The starting design was a 72-residue minibinder with three helices, set against surface loops of its target, a HAD family hydrolase.

Target sequence: MTNASSDTERNIFFDVDYTLLGVDGSLRPLAREILQRLVDDGHQLYIWSGNGIRWRDIRKHDLESLVIDCIEKPVSDYVNAVAIMDVKPDLVVDDDLEIVAALGGVWARTYYFPNSRDTGMEDIYRVIQEWAQHGLSDDPQFRAPSRSL

Starting binder sequence: MTREEKIERFLKMLVIALAKFPDVDGVMEQAHAYIDEKYPDDAELRRRMKELGEKYAEIFKELYRRLEEARR

Backbone model:
């Protein structure tokens, strides 16, 4: 029996570069803590990247217990590419507006350099919480998917 | 690692970020925040960063102009 329909639209796909990691490969402030909170809230977290399968980076930052899988991100045509994937995002978190606007999710502020004052992960968490409770968020970082099909 | 070596490493990272991302203003904002914390009194470093940011803004402006010309 497929346990799909009513209570688990909770696959959240996180981009790696400039969403979770800066240009020097350092982890964004509070990333581990926020990912842990999302898991504790019942979400299923996946990592995807245009730069291949990122398990090495996930282990380097001690995130492997929080992440179900690392997969390759589609290069384009996101809606059609996702439609044939074994596991589909219910929400994406990415600094690239194009994929967020296509699939629905949180447009994360790009994280370039280490910055102990960065609040991006806290902002991401707040928007995800609003989405989880209401199916949407009024926050400017949130994007509903551009199309269903 | 000496201070000079650390600064050189930072500038290389900045060049990498500037080369990858057309959001030059966003990259430079974060770069300035970084060096304001690490090297608060280094006016020469700030000038070098400004010059790099201006150079890459020109490069991306020209690149986008050429891409628009080639689209036909």
């Amino acid at each position: 029996m497929t346990n799909a329909s009513s209570d688990t639209e909770r696959n959240i796909f996180f981009d790696v570069d400039y969403t979770l990691l800066g240009v020097d490969g350092s982890l964004r402030p509070l990333a581990r803590e926020i990912l842990q909170r999302l898991v504790d809230d019942g979400h299923q977290l996946y990592i995807w990247s245009g730069n291949g399968i990122r398990w090495r980076d996930i282990r380097k930052h001690d995130l492997e217990s929080l992440v179900i899988d690392c997969i390759e991100k589609p290069v384009s045509d996101y809606v059609n590419a996702v439609a044939i994937m074994d596991v589909k995002p219910d929400l994406v978190v990415d600094d690239d507006l194009e994929i967020v606007a296509a699939l629905g999710g949180v447009w994360a502020r790009t994280y370039y350099f280490p910055n102990s004052r960065d609040t991006g992960m806290e902002d991401i968490y707040r928007v995800i919480q609003e989405w989880a409770q209401h199916g949407l968020s009024d926050d400017p970082q949130f994007r509903a998917p551009s199309r269903s099909l | 690692m000496t201070r000079e070596e650390k600064i050189e490493r930072f500038l290389k990272m900045l060049v990498i970020a500037l080369a990858k991302f057309p959001d030059v203003d966003g990259v430079m904002e974060q770069a300035h925040a970084y060096i304001d914390e690490k090297y608060p009194d280094d006016a020469e470093l700030r000038r070098r960063m400004k010059e790099l940011g201006e150079k890459y803004a020109e490069i991306f402006k020209e690149l986008y102009r050429r891409l628009e010309e080639a689209r036909r």

Every structure and every effect on binding described here was predicted by computer, and none was measured.

The binder met the target with its first two helices and the loop between them. Its Phe10, Met13 and Leu14 in helix 1, with Ala31 and Tyr34 in helix 2, surrounded target Phe113. Binder Phe21, Val27 and Gln30 lay against target Tyr112, and Gln30 also formed hydrogen bonds to the target backbone. Each mutant was made from the best binder so far, called the parent.

## Mutant 1: positions 13, 21 and 66

The binder received asparagine in place of Met13, histidine in place of Phe21 and glutamate in place of Arg66. Met13 had touched target Val23, Asp24 and Phe113, and the loop residue Phe21 had touched target Tyr18 and Tyr112. Arg66, in helix 3, had no stable contact.

This combination was worth a look because it impaired predicted binding. The mutant could not be placed reliably on the target, perhaps because polar groups suited the largely hydrophobic patch poorly.

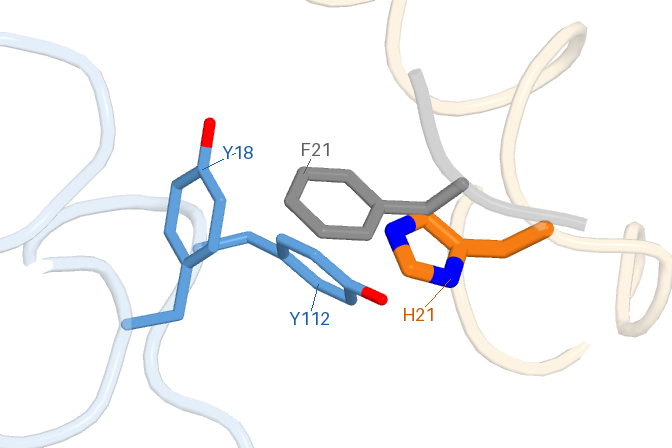
Histidine in place of Phe21 beside target Tyr18 and Tyr112, with the old side chain gray, the new one orange and target residues blue. Each close-up shows one of several predicted models, with close polar atoms joined by dashes; a bond that most other predictions lack is treated as absent in the text.

## Mutant 2: positions 21, 31 and 34

Next came leucine in place of Phe21, valine in place of Ala31 and leucine in place of Tyr34. Phe21 had met target Tyr18 and Tyr112, Ala31 target Phe113, and Tyr34 target Phe113 and Pro114.

On the target, the prediction was a probable impairment. No dependable binding arrangement emerged. All the new side chains were hydrophobic, which suggested that shape mattered as well as greasiness.

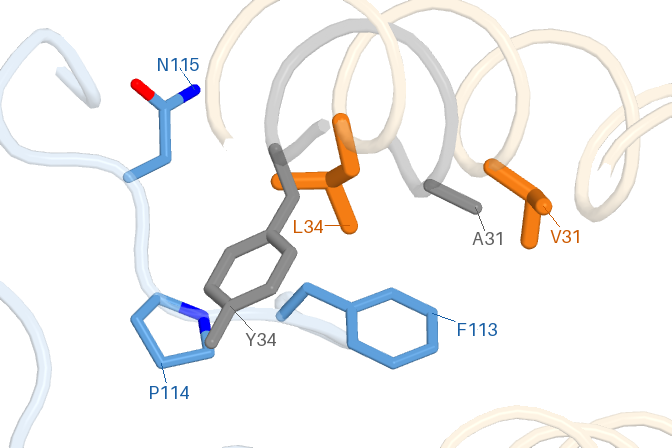
Leucine in place of Tyr34 and valine in place of Ala31, overlaid on the parent's pose near target Phe113 and Pro114.

## Mutant 3: positions 10, 21 and 30

This mutant had aspartate in place of Phe10, methionine in place of Phe21 and valine in place of Gln30. Phe10 had rested on target Phe113 and Phe21 on target Tyr18 and Tyr112, while Gln30 had hydrogen-bonded to the backbone of target Thr110, Tyr112 and Phe113.

For these substitutions, the computed binding verdict was unfavorable. The binder's position became uncertain. Losing either the aromatic rings or the hydrogen-bonding amide could have been responsible.

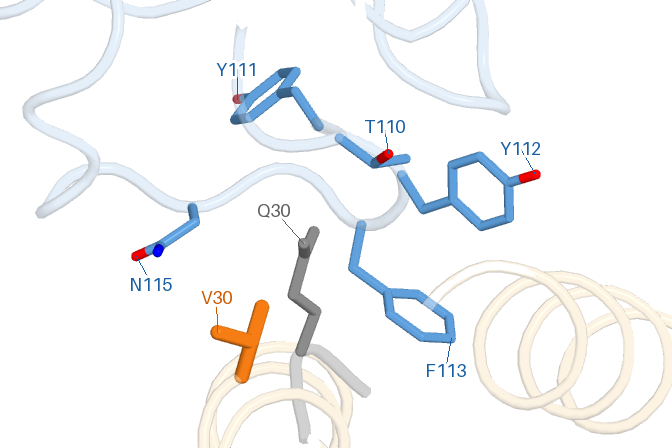
Valine in place of Gln30, with target Thr110, Tyr112 and Phe113.

## Mutant 4: positions 13, 14 and 30

The substitutions were lysine in place of Met13, tryptophan in place of Leu14 and tyrosine in place of Gln30. Met13 and Leu14 had both bordered target Phe113, and Gln30 had bonded to its backbone.

Judged against the parent, the mutant had diminished predicted binding. Its contacts could not be assigned with confidence. Larger rings may have crowded the target loop, although the new charge was another possible cause.

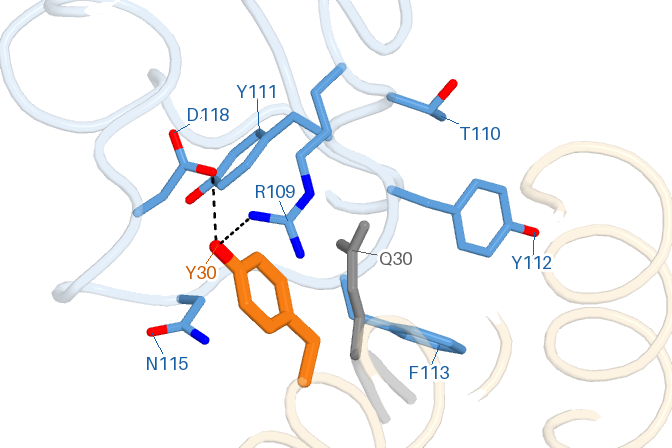
Tyrosine in place of Gln30, with target residues including Thr110, Tyr111, Tyr112 and Phe113.

## Mutant 5: position 30

Leucine in place of Gln30 was tested alone. The glutamine had lain against target Tyr112 while bonding to the backbone of that loop.

The substitution deserved attention because it weakened modelled binding by itself. No trustworthy pose was found. Leucine is close to glutamine in size, but its side chain cannot form hydrogen bonds, so the amide was probably what mattered.

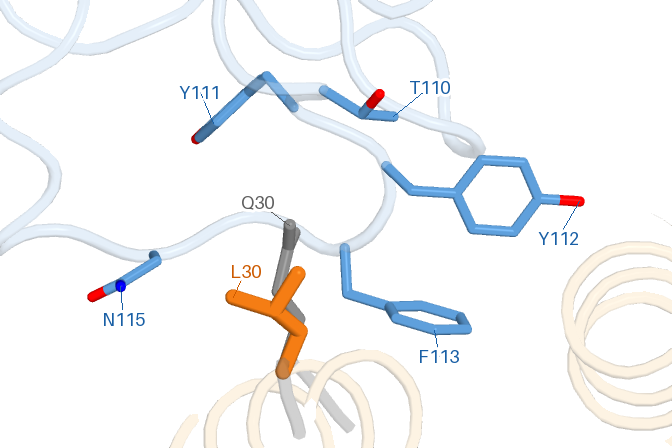
Leucine in place of Gln30, beside target Thr110, Tyr112 and Phe113.

## Mutant 6: positions 10, 26 and 30

Here the binder carried tryptophan in place of Phe10, valine in place of Gly26 and tyrosine in place of Gln30. Phe10 had touched target Phe113, Gly26 in helix 2 had only grazed target Tyr112, and Gln30 had held the target backbone.

The expected effect on the target was a probable loss of binding strength. The mutant settled into no clear position. Every substitution added bulk, but removing the Gln30 amide may have been enough.

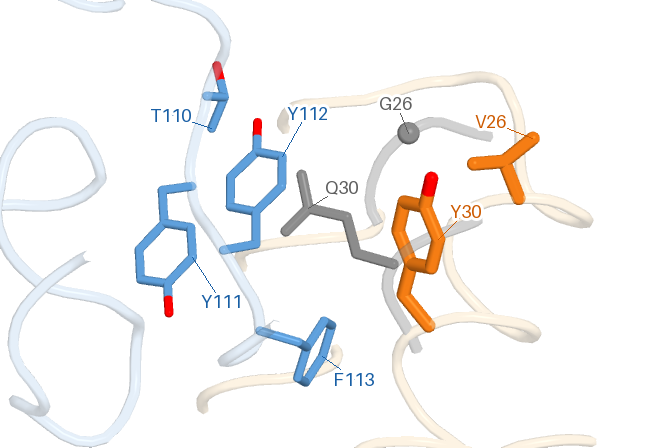
Tyrosine in place of Gln30 and valine in place of Gly26, with target Thr110 through Phe113.

## Mutant 7: positions 13, 21 and 34

This mutant combined arginine in place of Met13, serine in place of Phe21 and leucine in place of Tyr34. Together the old residues had spanned the site, from target Tyr18, Val23 and Asp24 to target Tyr112, Phe113 and Pro114.

Looking at the set, the predicted verdict was strongly unfavorable. The complex was too uncertain to interpret. Disturbing several parts of the interface at once may explain the size of the loss.

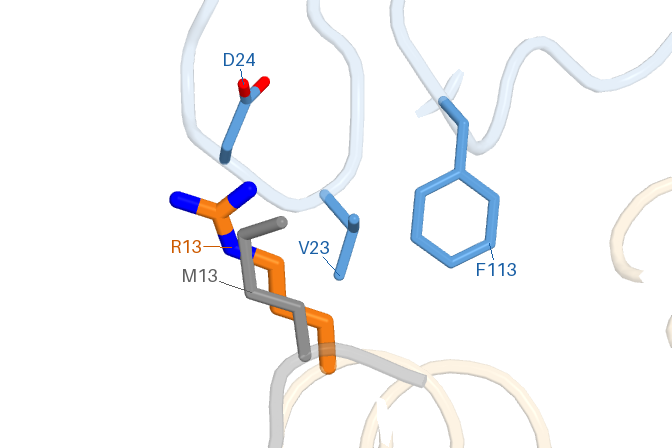
Arginine in place of Met13, overlaid on the parent's pose near target Val23, Asp24 and Phe113.

## Mutant 8: position 13

Leucine in place of Met13 altered the side chain that had touched target Val23, Asp24 and Phe113.

Judged against the parent, it conferred essentially no change in predicted binding, and it was not kept. Leu13 still met target Val23 and Asp24, but neither it nor binder Tyr34 reached target Phe113. Meanwhile binder Asp23 gained a hydrogen bond to target Tyr112, so gains and losses may have cancelled.

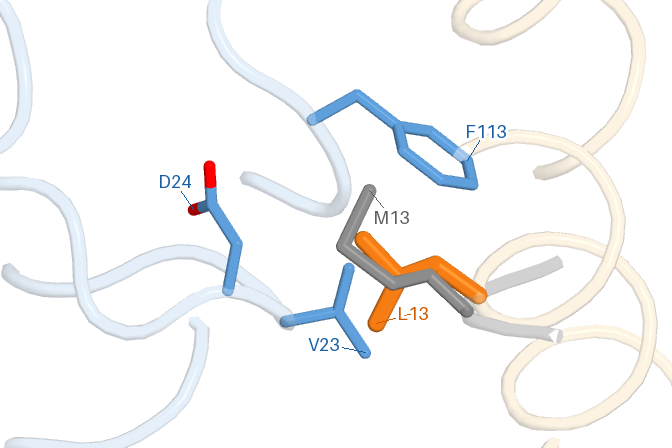
Leucine in place of Met13, with target Val23, Asp24 and Phe113.

## Mutant 9: positions 10, 14 and 30

The binder received leucine in place of Phe10, lysine in place of Leu14 and isoleucine in place of Gln30. Phe10 and Leu14 had flanked target Phe113, and Gln30 had bonded to the same loop.

The trio was notable for impairing computed binding. It yielded no reliable placement. Lost hydrogen bonds and a charge beside the target's ring were both plausible causes, and they could not be separated.

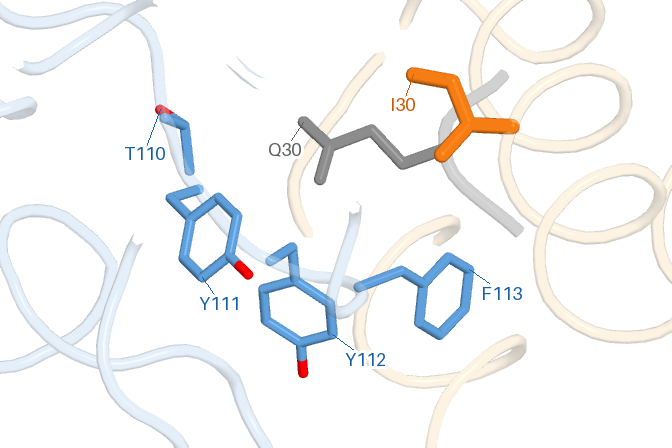
Isoleucine in place of Gln30, with target Thr110 through Phe113.

## Mutant 10: position 14

Aspartate in place of Leu14 changed a helix 1 residue whose partner had been target Phe113.

At the target, this meant a probable impairment of predicted binding. Where the binder sat was left in doubt. Burying a carboxylate against a phenyl ring strips away its water with little return, which likely accounted for the loss.

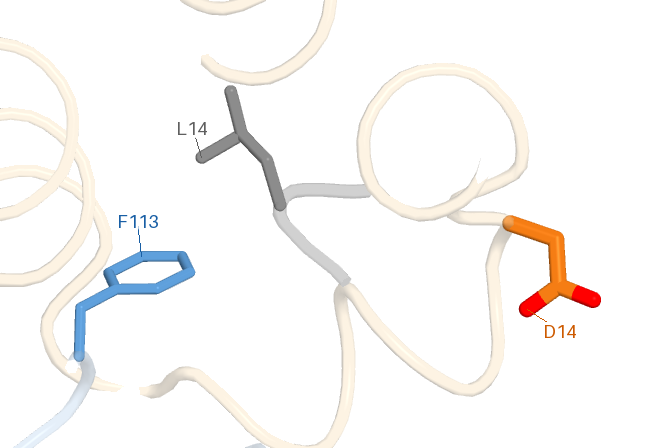
Aspartate in place of Leu14, overlaid on the parent's pose beside target Phe113.

## Mutant 11: position 34

Lysine in place of Tyr34 exchanged a ring that had leaned on target Phe113 and Pro114 for a flexible, positive side chain.

For this substitution, the modelled binding verdict was unfavorable. No convincing complex resulted. Aromatic faces fit well against both proline and phenylalanine, and lysine presumably offered no equivalent surface.

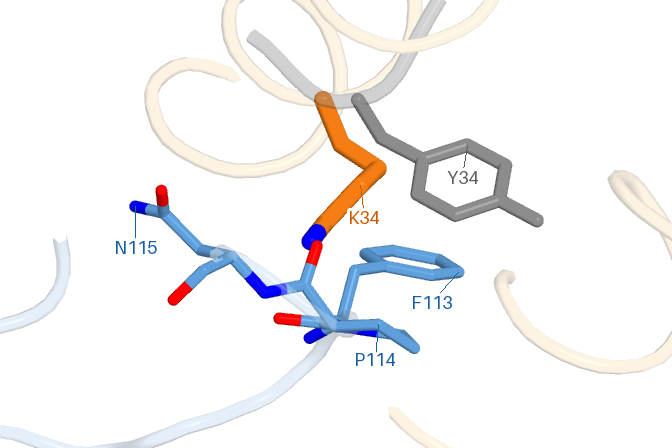
Lysine in place of Tyr34, overlaid on the parent's pose near target Phe113, Pro114 and Asn115.

## Mutant 12: position 21

Tyrosine in place of Phe21 added a hydroxyl to the loop residue that had touched target Tyr18 and Tyr112.

Compared with the parent, it conferred diminished predicted binding. The new contacts were uncertain. The ring's tip may have occupied a space too tight for a hydroxyl, or one lacking a suitably placed hydrogen-bond partner.

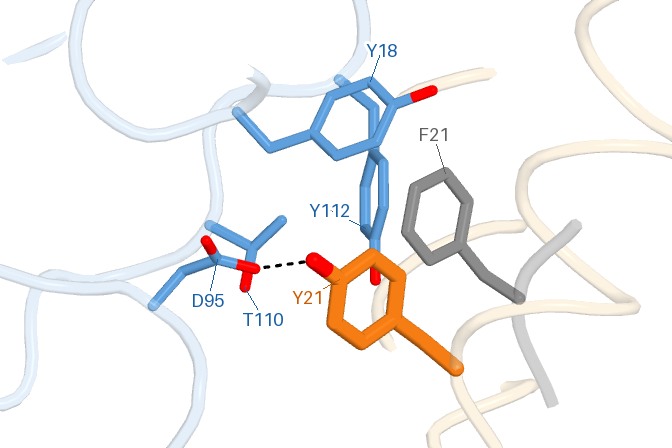
Tyrosine in place of Phe21, among target Tyr18, Asp95, Thr110 and Tyr112.

## Mutant 13: position 34

Glutamate in place of Tyr34 put a negative side chain where the ring had met target Phe113 and Pro114.

It merited a look because it greatly impaired predicted binding. The mutant could not be confidently positioned. Since both charges had fared poorly here, loss of the ring was the likely common cause, with the shorter glutamate perhaps offering even less nonpolar surface than lysine.

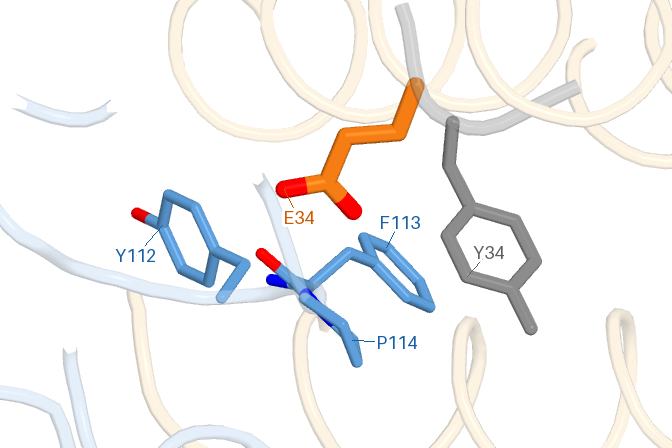
Glutamate in place of Tyr34, overlaid on the parent's pose near target Tyr112, Phe113 and Pro114.

## Mutant 14: position 52

Glutamate in place of Leu52 changed a helix 3 residue that had made no consistent contact with the target.

On the target, the prediction was a probable improvement, and a large one, so this mutant became the parent. Glu52 had no consistent contact either. However, binder Gln30 now pressed against target Phe113, and binder Glu37 touched target Ser116 and hydrogen-bonded to its backbone. The helices may have shifted, but the contacts did not reveal how position 52 acted.

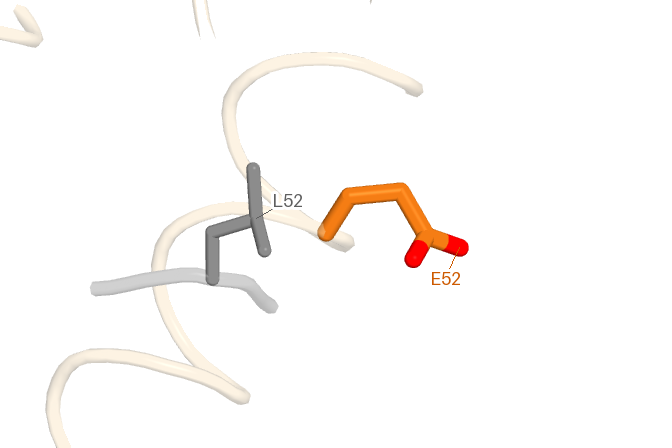
Glutamate in place of Leu52, with the old binder overlaid on the new pose and no target residue near enough to draw.

## Mutant 15: position 10

Methionine in place of Phe10, made in the Glu52 parent, replaced a ring that had rested against target Phe113.

Looking at this substitution, the computed verdict was strongly unfavorable. Met10 still touched target Phe113, and binder Ala17 now did too, so the contacts alone did not explain the loss. A flexible chain was possibly a poor replacement for rigid ring-to-ring packing.

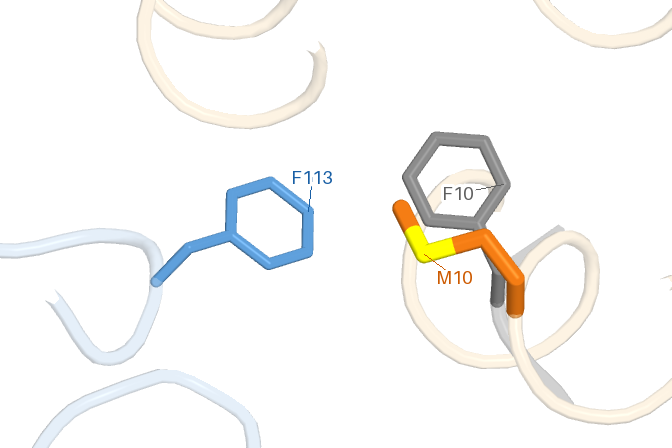
Methionine in place of Phe10, beside target Phe113.

## Mutant 16: position 64

Histidine in place of Tyr64 altered another helix 3 residue without a lasting target contact.

Judged against the parent, predicted binding was about unchanged, and the substitution was not carried forward. His64 likewise stayed off the interface, which probably explained the tolerance.

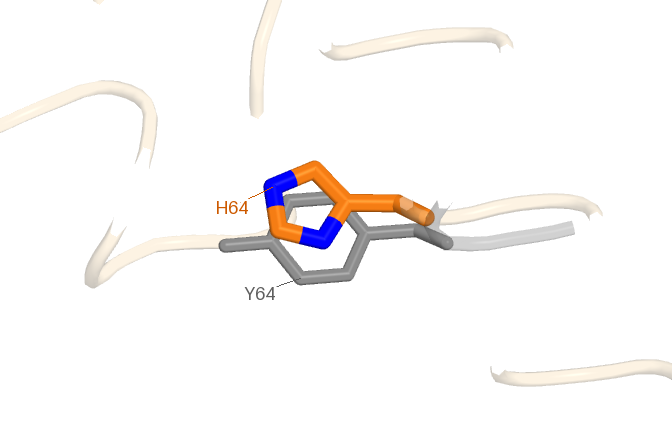
Histidine in place of Tyr64, with no target residue near enough to draw.

## Mutant 17: position 31

Serine in place of Ala31 added a hydroxyl to the small helix 2 side chain beside target Phe113.

This small substitution was instructive because it impaired modelled binding. Ser31 kept the contact with target Phe113, so the cost may have come from burying a polar group or from serine's weaker preference for helices.

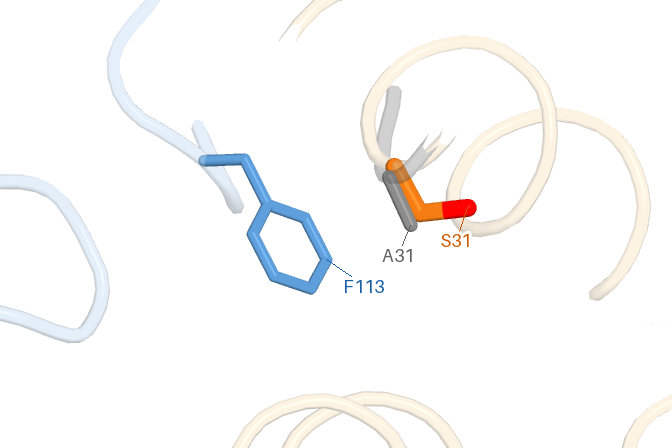
Serine in place of Ala31, beside target Phe113.

## Mutant 18: positions 13, 17 and 38

The Glu52 parent received leucine in place of Met13, leucine in place of Ala17 and alanine in place of Lys38. Met13 had touched target Val23, Asp24 and Phe113. Ala17, in helix 1, had only brushed target Val23 and Phe113, and Lys38, in helix 2, had no regular target partner.

The predicted result on the target was a probable large improvement, and all three substitutions were kept. Leu17 reached target Tyr18, Val23, Tyr112 and Phe113, Leu13 retained only target Val23, and binder Asp23 gained a hydrogen bond to target Tyr112. Leu17 plausibly filled a gap between the target loops. Leu13 alone had been neutral in the starting design, but Leu17 and Ala38 were never tested separately, so the gain belonged to the set.

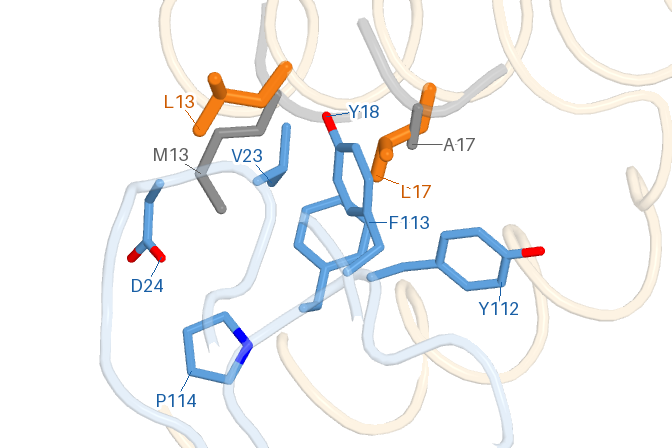
Leucine in place of both Met13 and Ala17, with target Tyr18, Val23, Asp24, Tyr112 and Phe113.

## The resulting design

Mutant 18 was the best design overall, with predicted binding far better than at the start. It carried Leu13, Leu17, Ala38 and Glu52.

Final binder sequence: MTREEKIERFLKLLVILLAKFPDVDGVMEQAHAYIDEAYPDDAELRRRMKEEGEKYAEIFKELYRRLEEARR

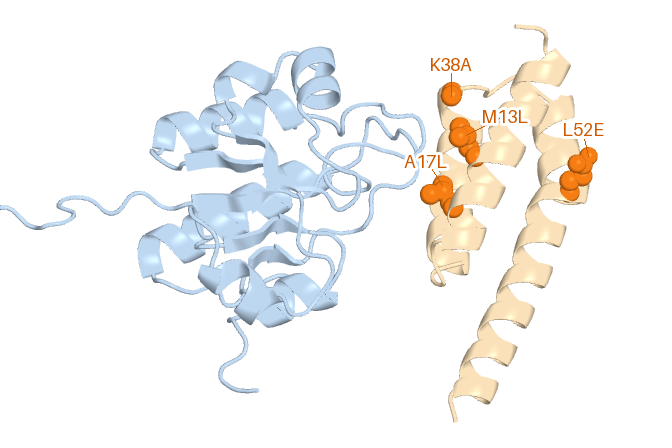
The final complex, with the target pale blue, the binder pale orange and side chains that differ from the start as orange spheres.

The predictions favored a binder that enclosed target Phe113 with aromatic rings at positions 10 and 34, leucine at 14 and a small nonpolar alanine at 31. They also favored phenylalanine at 21 against target Tyr18 and Tyr112, and glutamine at 30 for hydrogen bonds to the target backbone. Position 13 accepted methionine or leucine. In the best design, binder Leu17 bridged the target loops, binder Val27 and Asp23 engaged target Tyr112, and binder Glu37 bonded to target Ser116. Away from the interface, glutamate was preferred to leucine at 52, for unclear reasons.

The predictions argued against charged or polar replacements around target Phe113, an added hydroxyl at binder position 21, loss of the rings at 10 or 34, and a hydrophobic residue in place of Gln30.